# Side-chain replacements in a minibinder against an FMN reductase-like protein

The target was the NADPH-dependent FMN reductase-like domain-containing protein from Pseudomonadota.

Target sequence: MRNLLIVSHVPSDNTLQLAQWVVSGAGSGKVKVEFTRPLQTGPEQVLSADGIILGTTENFGYMSGAMKDFFDRIYYACLEETRGLPYALFIRAGQDGQGAKTSIERIVTGLGWRAVQEPLICKGDVSQFQEPCHQLGALMAMGLEQAIF

Starting binder sequence: NPELEKTREKYKSNFERRQELLARNGAEPGQANAEEVSDPEDREAYKKAMKEMKEALKELKRLRDEEDAAAQ

This is the structural model for those sequences.
């Protein structure tokens, strides 16, 4: 069974809700799902993943500090061994989410990770994002289950 | 299952098209965003490829669920 790692910064009830909808969607696939916070996630978990979903807030036009700390700690340990890792991204944005998106993309481009879905930008009332978040998780899990990625 | 394989190929061909469109517009392979495709015609082709990839994954899920139900 393939491993799906979901690493999401969840500083608020709204961000936790988004992550829970993603996890719920991922649960529809025949994959092992692990949901973790960036500060508690290390290289061993990333090296064991067949796919990864990243979740961040947009802070000062950038990813959250917790997500940056995650990348600082895993980058060189995973660089040579995770080329081609399928990833997807969702962002809790106060503005347009482009700064957080761009900051993530710069790092994952260096890692050689492969975007398999468009980034999901969640601005405004989180209730409108239940189905998009669920679908992001479900389609990621389906792609891994069916070995498309 | 021939329908599963057909749907897998649909995803893969559209993914390859997406990567080609990114490359010829100077975009990085980790990006999955139509805004990174500068040429307007290529941007529309990129959007179509992304839509087809998403629809292929939905179809894979439907076919898997039908297969599971038939096995009951």
């Amino acid at each position: 069974m393939r491993n799906l790692l979901i690493v999401s910064h969840v500083p608020s009830d709204n961000t936790l809700q988004l992550a829970q909808w993603v996890v719920s969607g991922a649960g529809s696939g025949k994959v092992k799902v692990e949901f973790t916070r960036p500060l508690q996630t290390g290289p061993e978990q990333v090296l064991s993943a067949d796919g990864i979903i990243l979740g961040t807030t947009e802070n000062f036009g950038y990813m959250s500090g917790a997500m940056k700390d995650f990348f600082d700690r895993i980058y060189y340990a995973c660089l040579e061994e995770t080329r081609g890792l399928p990833y997807a991204l969702f962002i809790r944005a106060g503005q347009d989410g482009q700064g957080a998106k761009t900051s993530i993309e710069r790092i994952v481009t260096g890692l050689g990770w492969r975007a398999v879905q468009e980034p999901l930008i969640c601005k405004g009332d989180v209730s409108q994002f239940q189905e998009p978040c669920h679908q992001l998780g479900a389609l990621m899990a389906m792609g891994l289950e069916q070995a498309i990625f | 299952n021939p329908e599963l394989e057909k749907t897998r190929e649909k995803y893969k061909s559209n993914f390859e098209r997406r990567q080609e469109l990114l490359a010829r517009n100077g975009a990085e392979p980790g990006q999955a965003n139509a805004e990174e495709v500068s040429d307007p015609e290529d941007r529309e082709a990129y959007k179509k490829a992304m839509k087809e990839m998403k629809e292929a994954l939905k179809e894979l899920k439907r076919l898997r669920d039908e297969e599971d139900a038939a096995a009951q």

All structures and binding outcomes described here were predicted by a model, and none was measured experimentally.

## Round 1: D39→N

The first replacement, D39→N, removed the charge from a binder loop residue that had no persistent contact with the target. It left an equally good predicted binder, so the starting design remained the incumbent. N39 formed no lasting contact either, which probably explained the result.

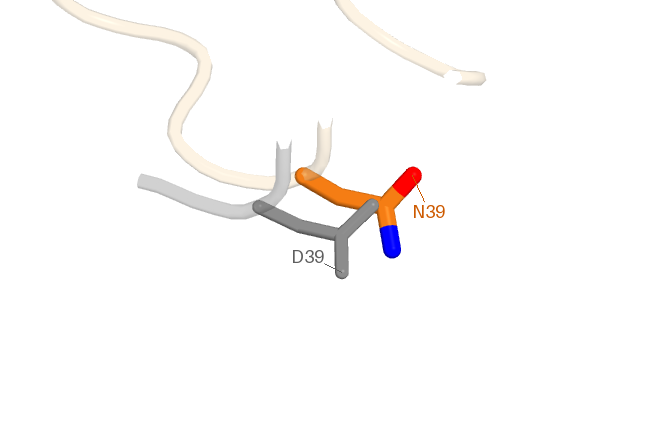
D39→N, with the old side chain in gray and the new in orange; target residues, otherwise blue, lie too far away to appear. The close-ups each come from a single predicted structure, whose polar contacts are dashed; the text follows the consensus of the predictions, so the two can differ.

## Round 2: E28→S

E28→S shortened a binder loop residue that rested against target T109. The replacement was predicted to be binding-neutral and was not kept. S28 hydrogen-bonded to T109, and the backbone of binder P29 bonded to that of target A115. Such bonds may do little more than replace bonds to water.

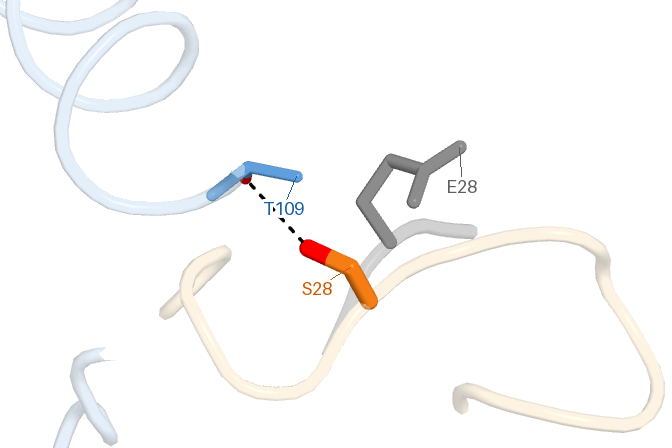
E28→S beside target T109.

## Round 3: E28→Q

E28→Q exchanged the same acid, lying against target T109, for an amide of similar size. According to the structural model, binding was essentially unaffected, and the incumbent stood. Q28 still touched T109, suggesting that this contact did not require a negative charge.

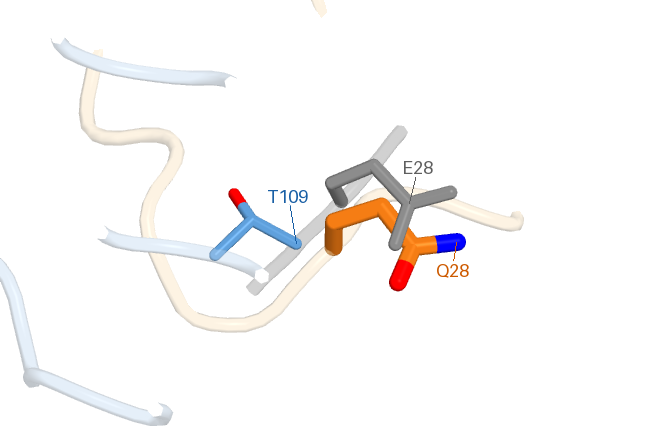
E28→Q beside target T109.

## Round 4: Q31→Y

Q31→Y placed an aromatic ring in the binder loop where glutamine had touched target E105. Predicted affinity registered as flat, and the replacement was set aside. Y31 reached both E105 and T109 on the target helix, but this polar surface perhaps offered a ring little to bury.

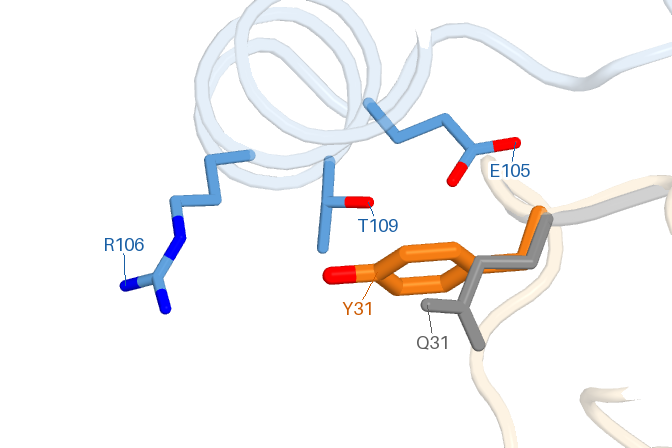
Q31→Y with target E105, R106 and T109.

## Round 5: G30→S

G30→S added a side chain to a binder loop residue whose backbone hydrogen-bonded to target Y87. The computed effect on binding was neutral, and glycine was retained. S30 preserved that bond, lay against target V108 and T109, and hydrogen-bonded to the latter. The site apparently had room for a small side chain without needing one.

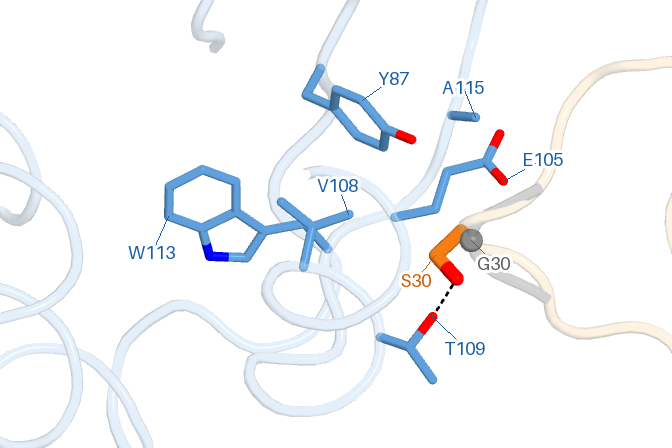
G30→S among target residues including Y87, V108 and T109.

## Round 6: N33→Y and R64→W

N33→Y altered a binder loop residue that grazed target Q98 and K101. It was paired with R64→W in helix 2, where arginine had formed a salt bridge with target E145, bonded to the backbone of target S28, and touched target K30 and M142. The pair left a far weaker predicted binder and was discarded.

The binder shifted, with Y33 against target K101, E118 and P119, and W64 against target M142 and Q146. Losing the arginine's polar links was a plausible cause, although neither replacement was tested alone.

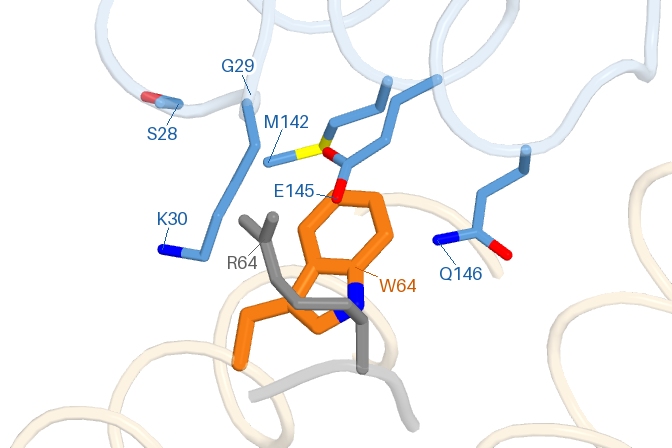
R64→W with target residues including S28, K30, M142, E145 and Q146.

## Round 7: Y46→K

Y46→K put a flexible, charged side chain in binder helix 2, replacing a tyrosine that made no sustained target contact. This was a large loss for predicted binding, and the incumbent stayed. The model could no longer place the binder with confidence, so contacts offered no explanation. The ring may have supported the binder's own fold.

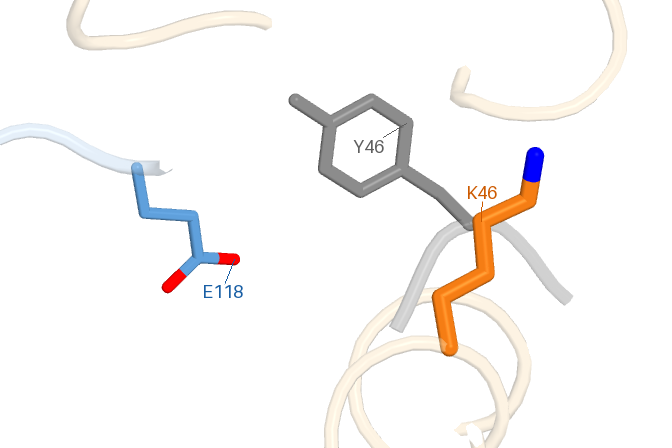
Y46→K laid onto the incumbent's pose, near target E118.

## Round 8: Q31→W and D68→S

Q31→W enlarged the binder loop residue touching target E105, while D68→S removed a helix 2 acid that formed a salt bridge with target K30. In the structural model, the pair greatly decreased binding, and it was dropped.

W31 still touched E105, but the salt bridge disappeared, as did a hydrogen bond from binder K54 to target Q135. Since position 31 had tolerated tyrosine, the missing bridge seemed the likelier cause, though the bulkier tryptophan could not be excluded.

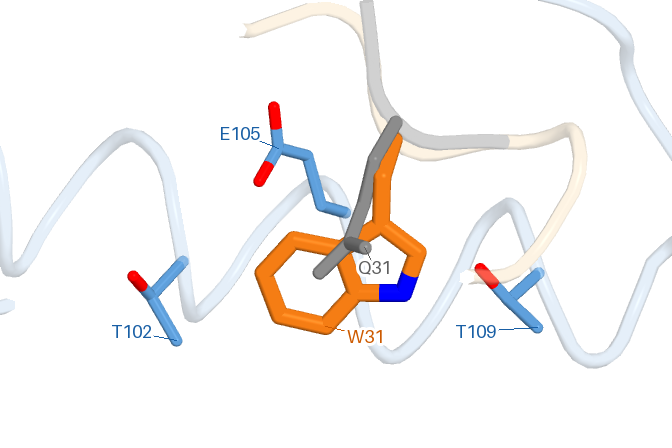
Q31→W with target T102, E105 and T109.

## Round 9: N33→D

N33→D introduced a negative charge where the binder loop brushed target Q98 and K101. The affinity prediction came back level, leaving the incumbent in place. D33 formed a salt bridge with K101, whose benefit may have been offset by the cost of stripping water from both charges.

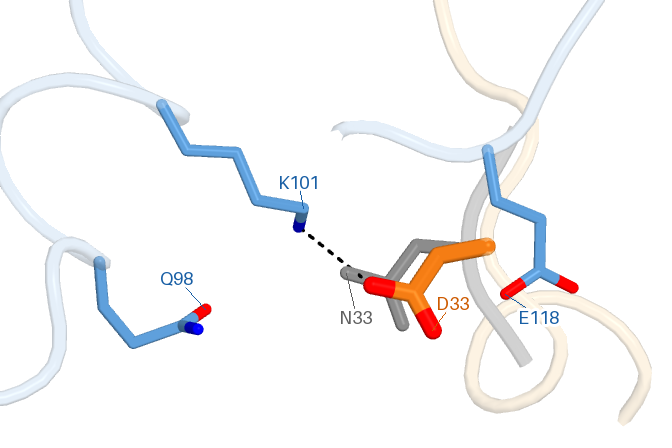
N33→D with target Q98, K101 and E118.

## Round 10: A32→L

A32→L enlarged a binder loop residue in marginal contact with target E105, A115, Q117, E118 and P119. Its effect on modelled binding was neutral, and it was not adopted. Leucine settled against all of these except E105, but the partly polar patch perhaps gave little reward for added hydrophobic bulk.

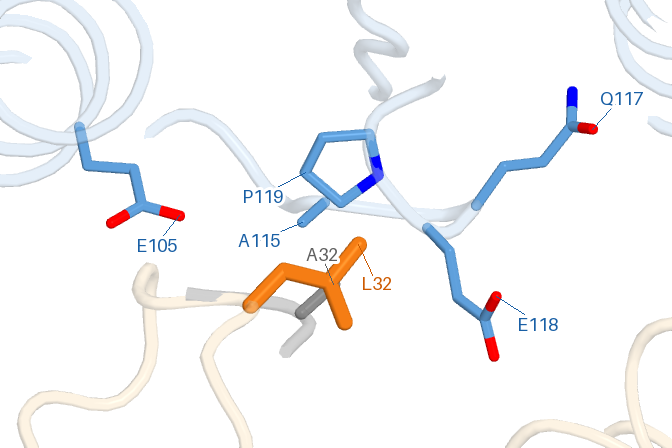
A32→L with target E105, A115, Q117, E118 and P119.

## Round 11: K12→F

K12→F replaced a lysine in binder helix 1 that only skimmed target I148. The variant was predicted to be a much weaker binder and was rejected. No reliable bound arrangement emerged, and the lysine's faint contact did not account for so large a change. A rigid, nonpolar ring may have been hard to accommodate there.

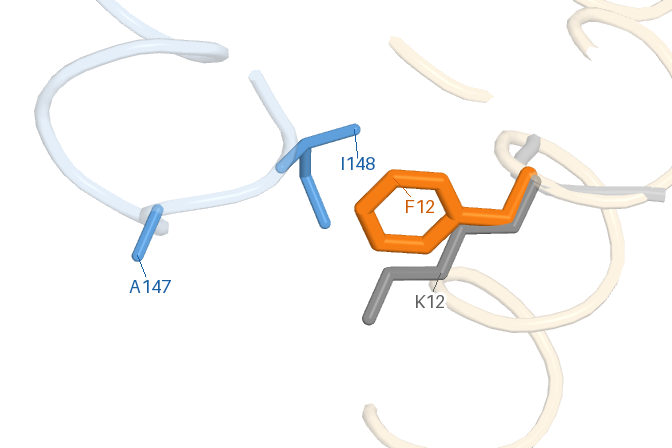
K12→F laid onto the incumbent's pose, near target A147 and I148.

## Round 12: Y46→F and M50→Y

Both replacements lay in binder helix 2. Y46→F removed the hydroxyl from a residue lacking stable target contact, and M50→Y replaced a methionine lying against target Q117 and E118. Together they were a gain for predicted binding, and the variant became the incumbent.

F46 scarcely reached target E118, while Y50 met target L139. Binder Y11 gained packing and a hydrogen bond with L139 but left target F149, and binder R18 lost its bond to target A115. The larger residue at position 50 may have reseated the helices, but its contribution was not isolated.

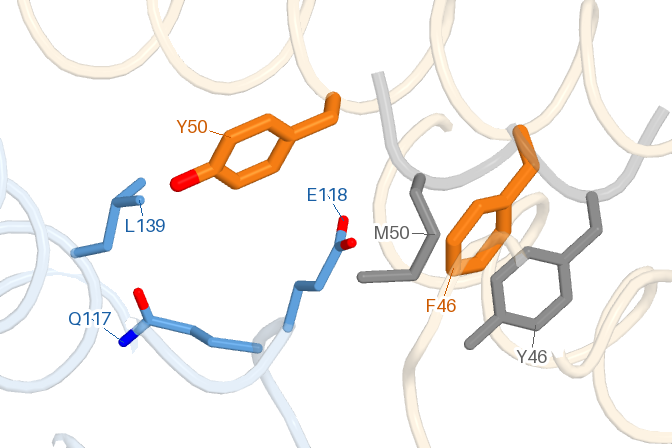
M50→Y and Y46→F with target Q117, E118 and L139.

## Round 13: N33→S

N33→S shortened a binder loop residue that, in the new incumbent, touched target K101 and P119 and hydrogen-bonded to target E105. According to the structural model, this increased binding, and it was carried forward.

S33 hydrogen-bonded to K101. Binder Q19 gained a bond to the backbone of target A115, while binder G30 lost one to target T109. A compact, uncharged side chain may have let the loop sit more comfortably. Aspartate had also engaged K101, without benefit, though in a different incumbent.

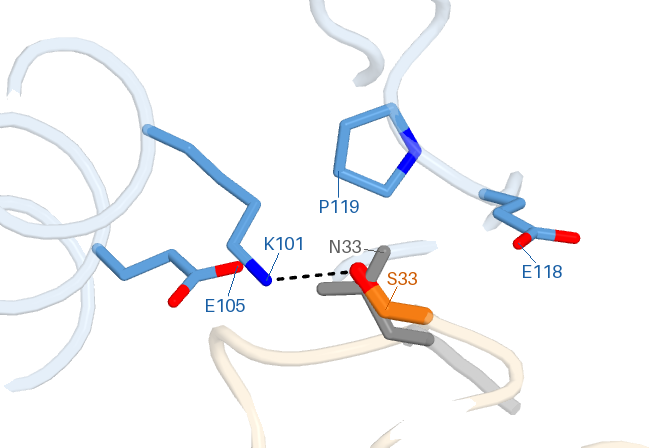
N33→S with target K101, E105, E118 and P119.

## Round 14: Y11→A and F46→Y

Y11→A removed a ring in binder helix 1 that touched target L139, G143 and I148 and hydrogen-bonded to the L139 backbone. F46→Y restored the original tyrosine where phenylalanine had grazed target E118. Predicted affinity went up, and the variant took over as incumbent.

A11 kept the I148 contact, and Y46 now packed against E118 and hydrogen-bonded to it. Binder K12 and R18 bonded to the target backbone at I148 and A115, respectively, and binder F15 reached target R114. Less bulk may have let helix 1 settle differently, but the restored hydroxyl could equally have contributed.

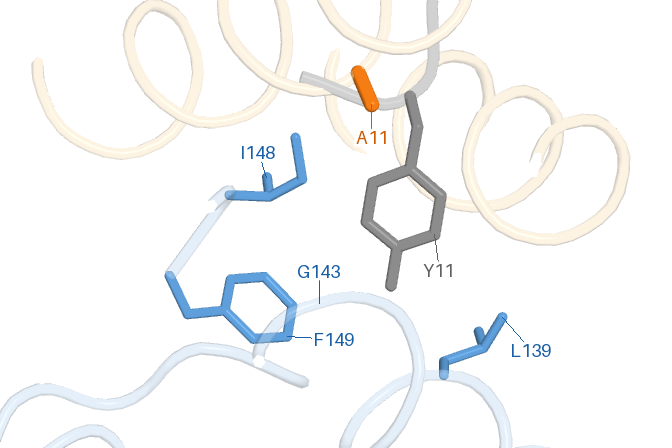
Y11→A with target L139, G143, I148 and F149.

## Round 15: K61→G

K61→G deleted a side chain in binder helix 2 that rested on target S28 and M142. The predicted effect on binding was neutral, and lysine was kept. G61 hardly reached M142, but binder L60 now packed against that methionine and may have compensated.

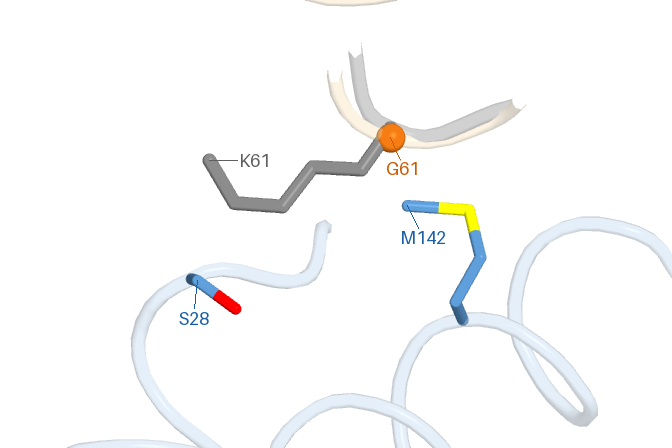
K61→G with target S28 and M142.

## Round 16: Y50→R

Y50→R replaced the binder tyrosine that by now lay against target Q117 and E118 and hydrogen-bonded to the E118 backbone. It left a binder expected to be about as good, so the incumbent was unchanged. R50 packed against E118 and formed a salt bridge with it, apparently trading one polar interaction for another.

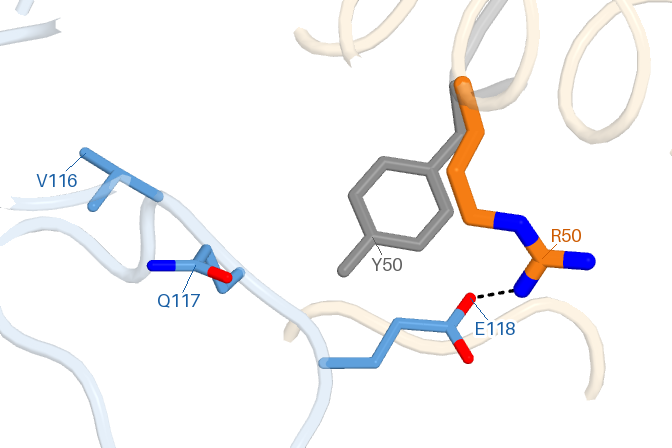
Y50→R with target V116, Q117 and E118.

## Round 17: F15→I and Y50→L

F15→I removed a ring in binder helix 1 that spanned target R114, V116, I148 and F149, while Y50→L removed the ring engaging target Q117 and E118. The pair was a loss for computed binding and was not retained.

I15 reached only I148 and F149, and L50 touched E118 without a hydrogen bond. Binder K12 and G30 also lost their bonds to target I148 and T109, respectively. The smaller aliphatic residues probably covered the surface less well, although their separate effects were unknown.

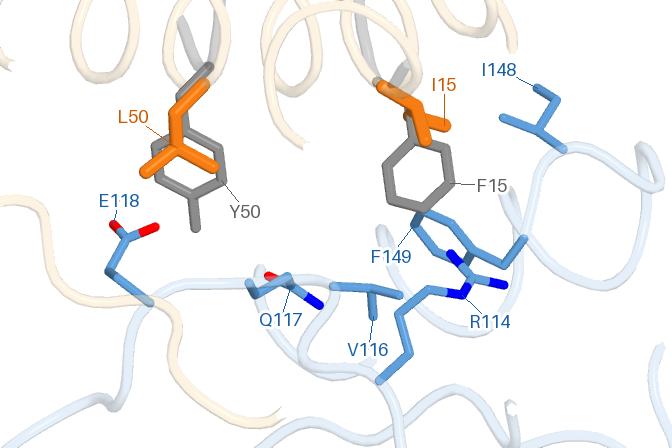
F15→I and Y50→L with target R114, V116, Q117, E118, I148 and F149.

## The final design and what the predictions favored

The best design was the incumbent from round 14, which differed from the start by Y11→A, N33→S and M50→Y. Its predicted binding was far better than that of the starting design, and its interface was modelled with confidence.

Final binder sequence: NPELEKTREKAKSNFERRQELLARNGAEPGQASAEEVSDPEDREAYKKAYKEMKEALKELKRLRDEEDAAAQ

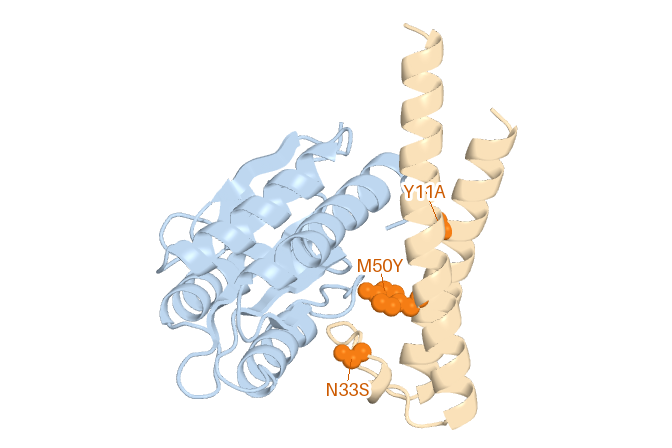
The final complex, with the target in pale blue, the binder in pale orange and the side chains that differ from the start as orange spheres.

The predictions favored nonpolar cover for target V116, L139, M142, I148 and F149, supplied by an aromatic ring at binder position 15 and leucine at 57. Alanine sufficed at position 11. Around target E118, they favored side chains able both to pack and to make polar bonds: tyrosine at binder position 46, and tyrosine or arginine at 50. A small serine at binder position 33 suited target K101. Binder K12 and R18 hydrogen-bonded to the target backbone, while binder R64 and D68 supplied opposite charges for target E145 and K30.

The replacements to avoid, by these predictions, were phenylalanine at binder position 12 and lysine at 46, along with the paired changes that removed the R64 or D68 salt bridge or both rings at 15 and 50. Extra contacts from binder loop positions 28, 30, 31 and 32 brought no predicted advantage on their own.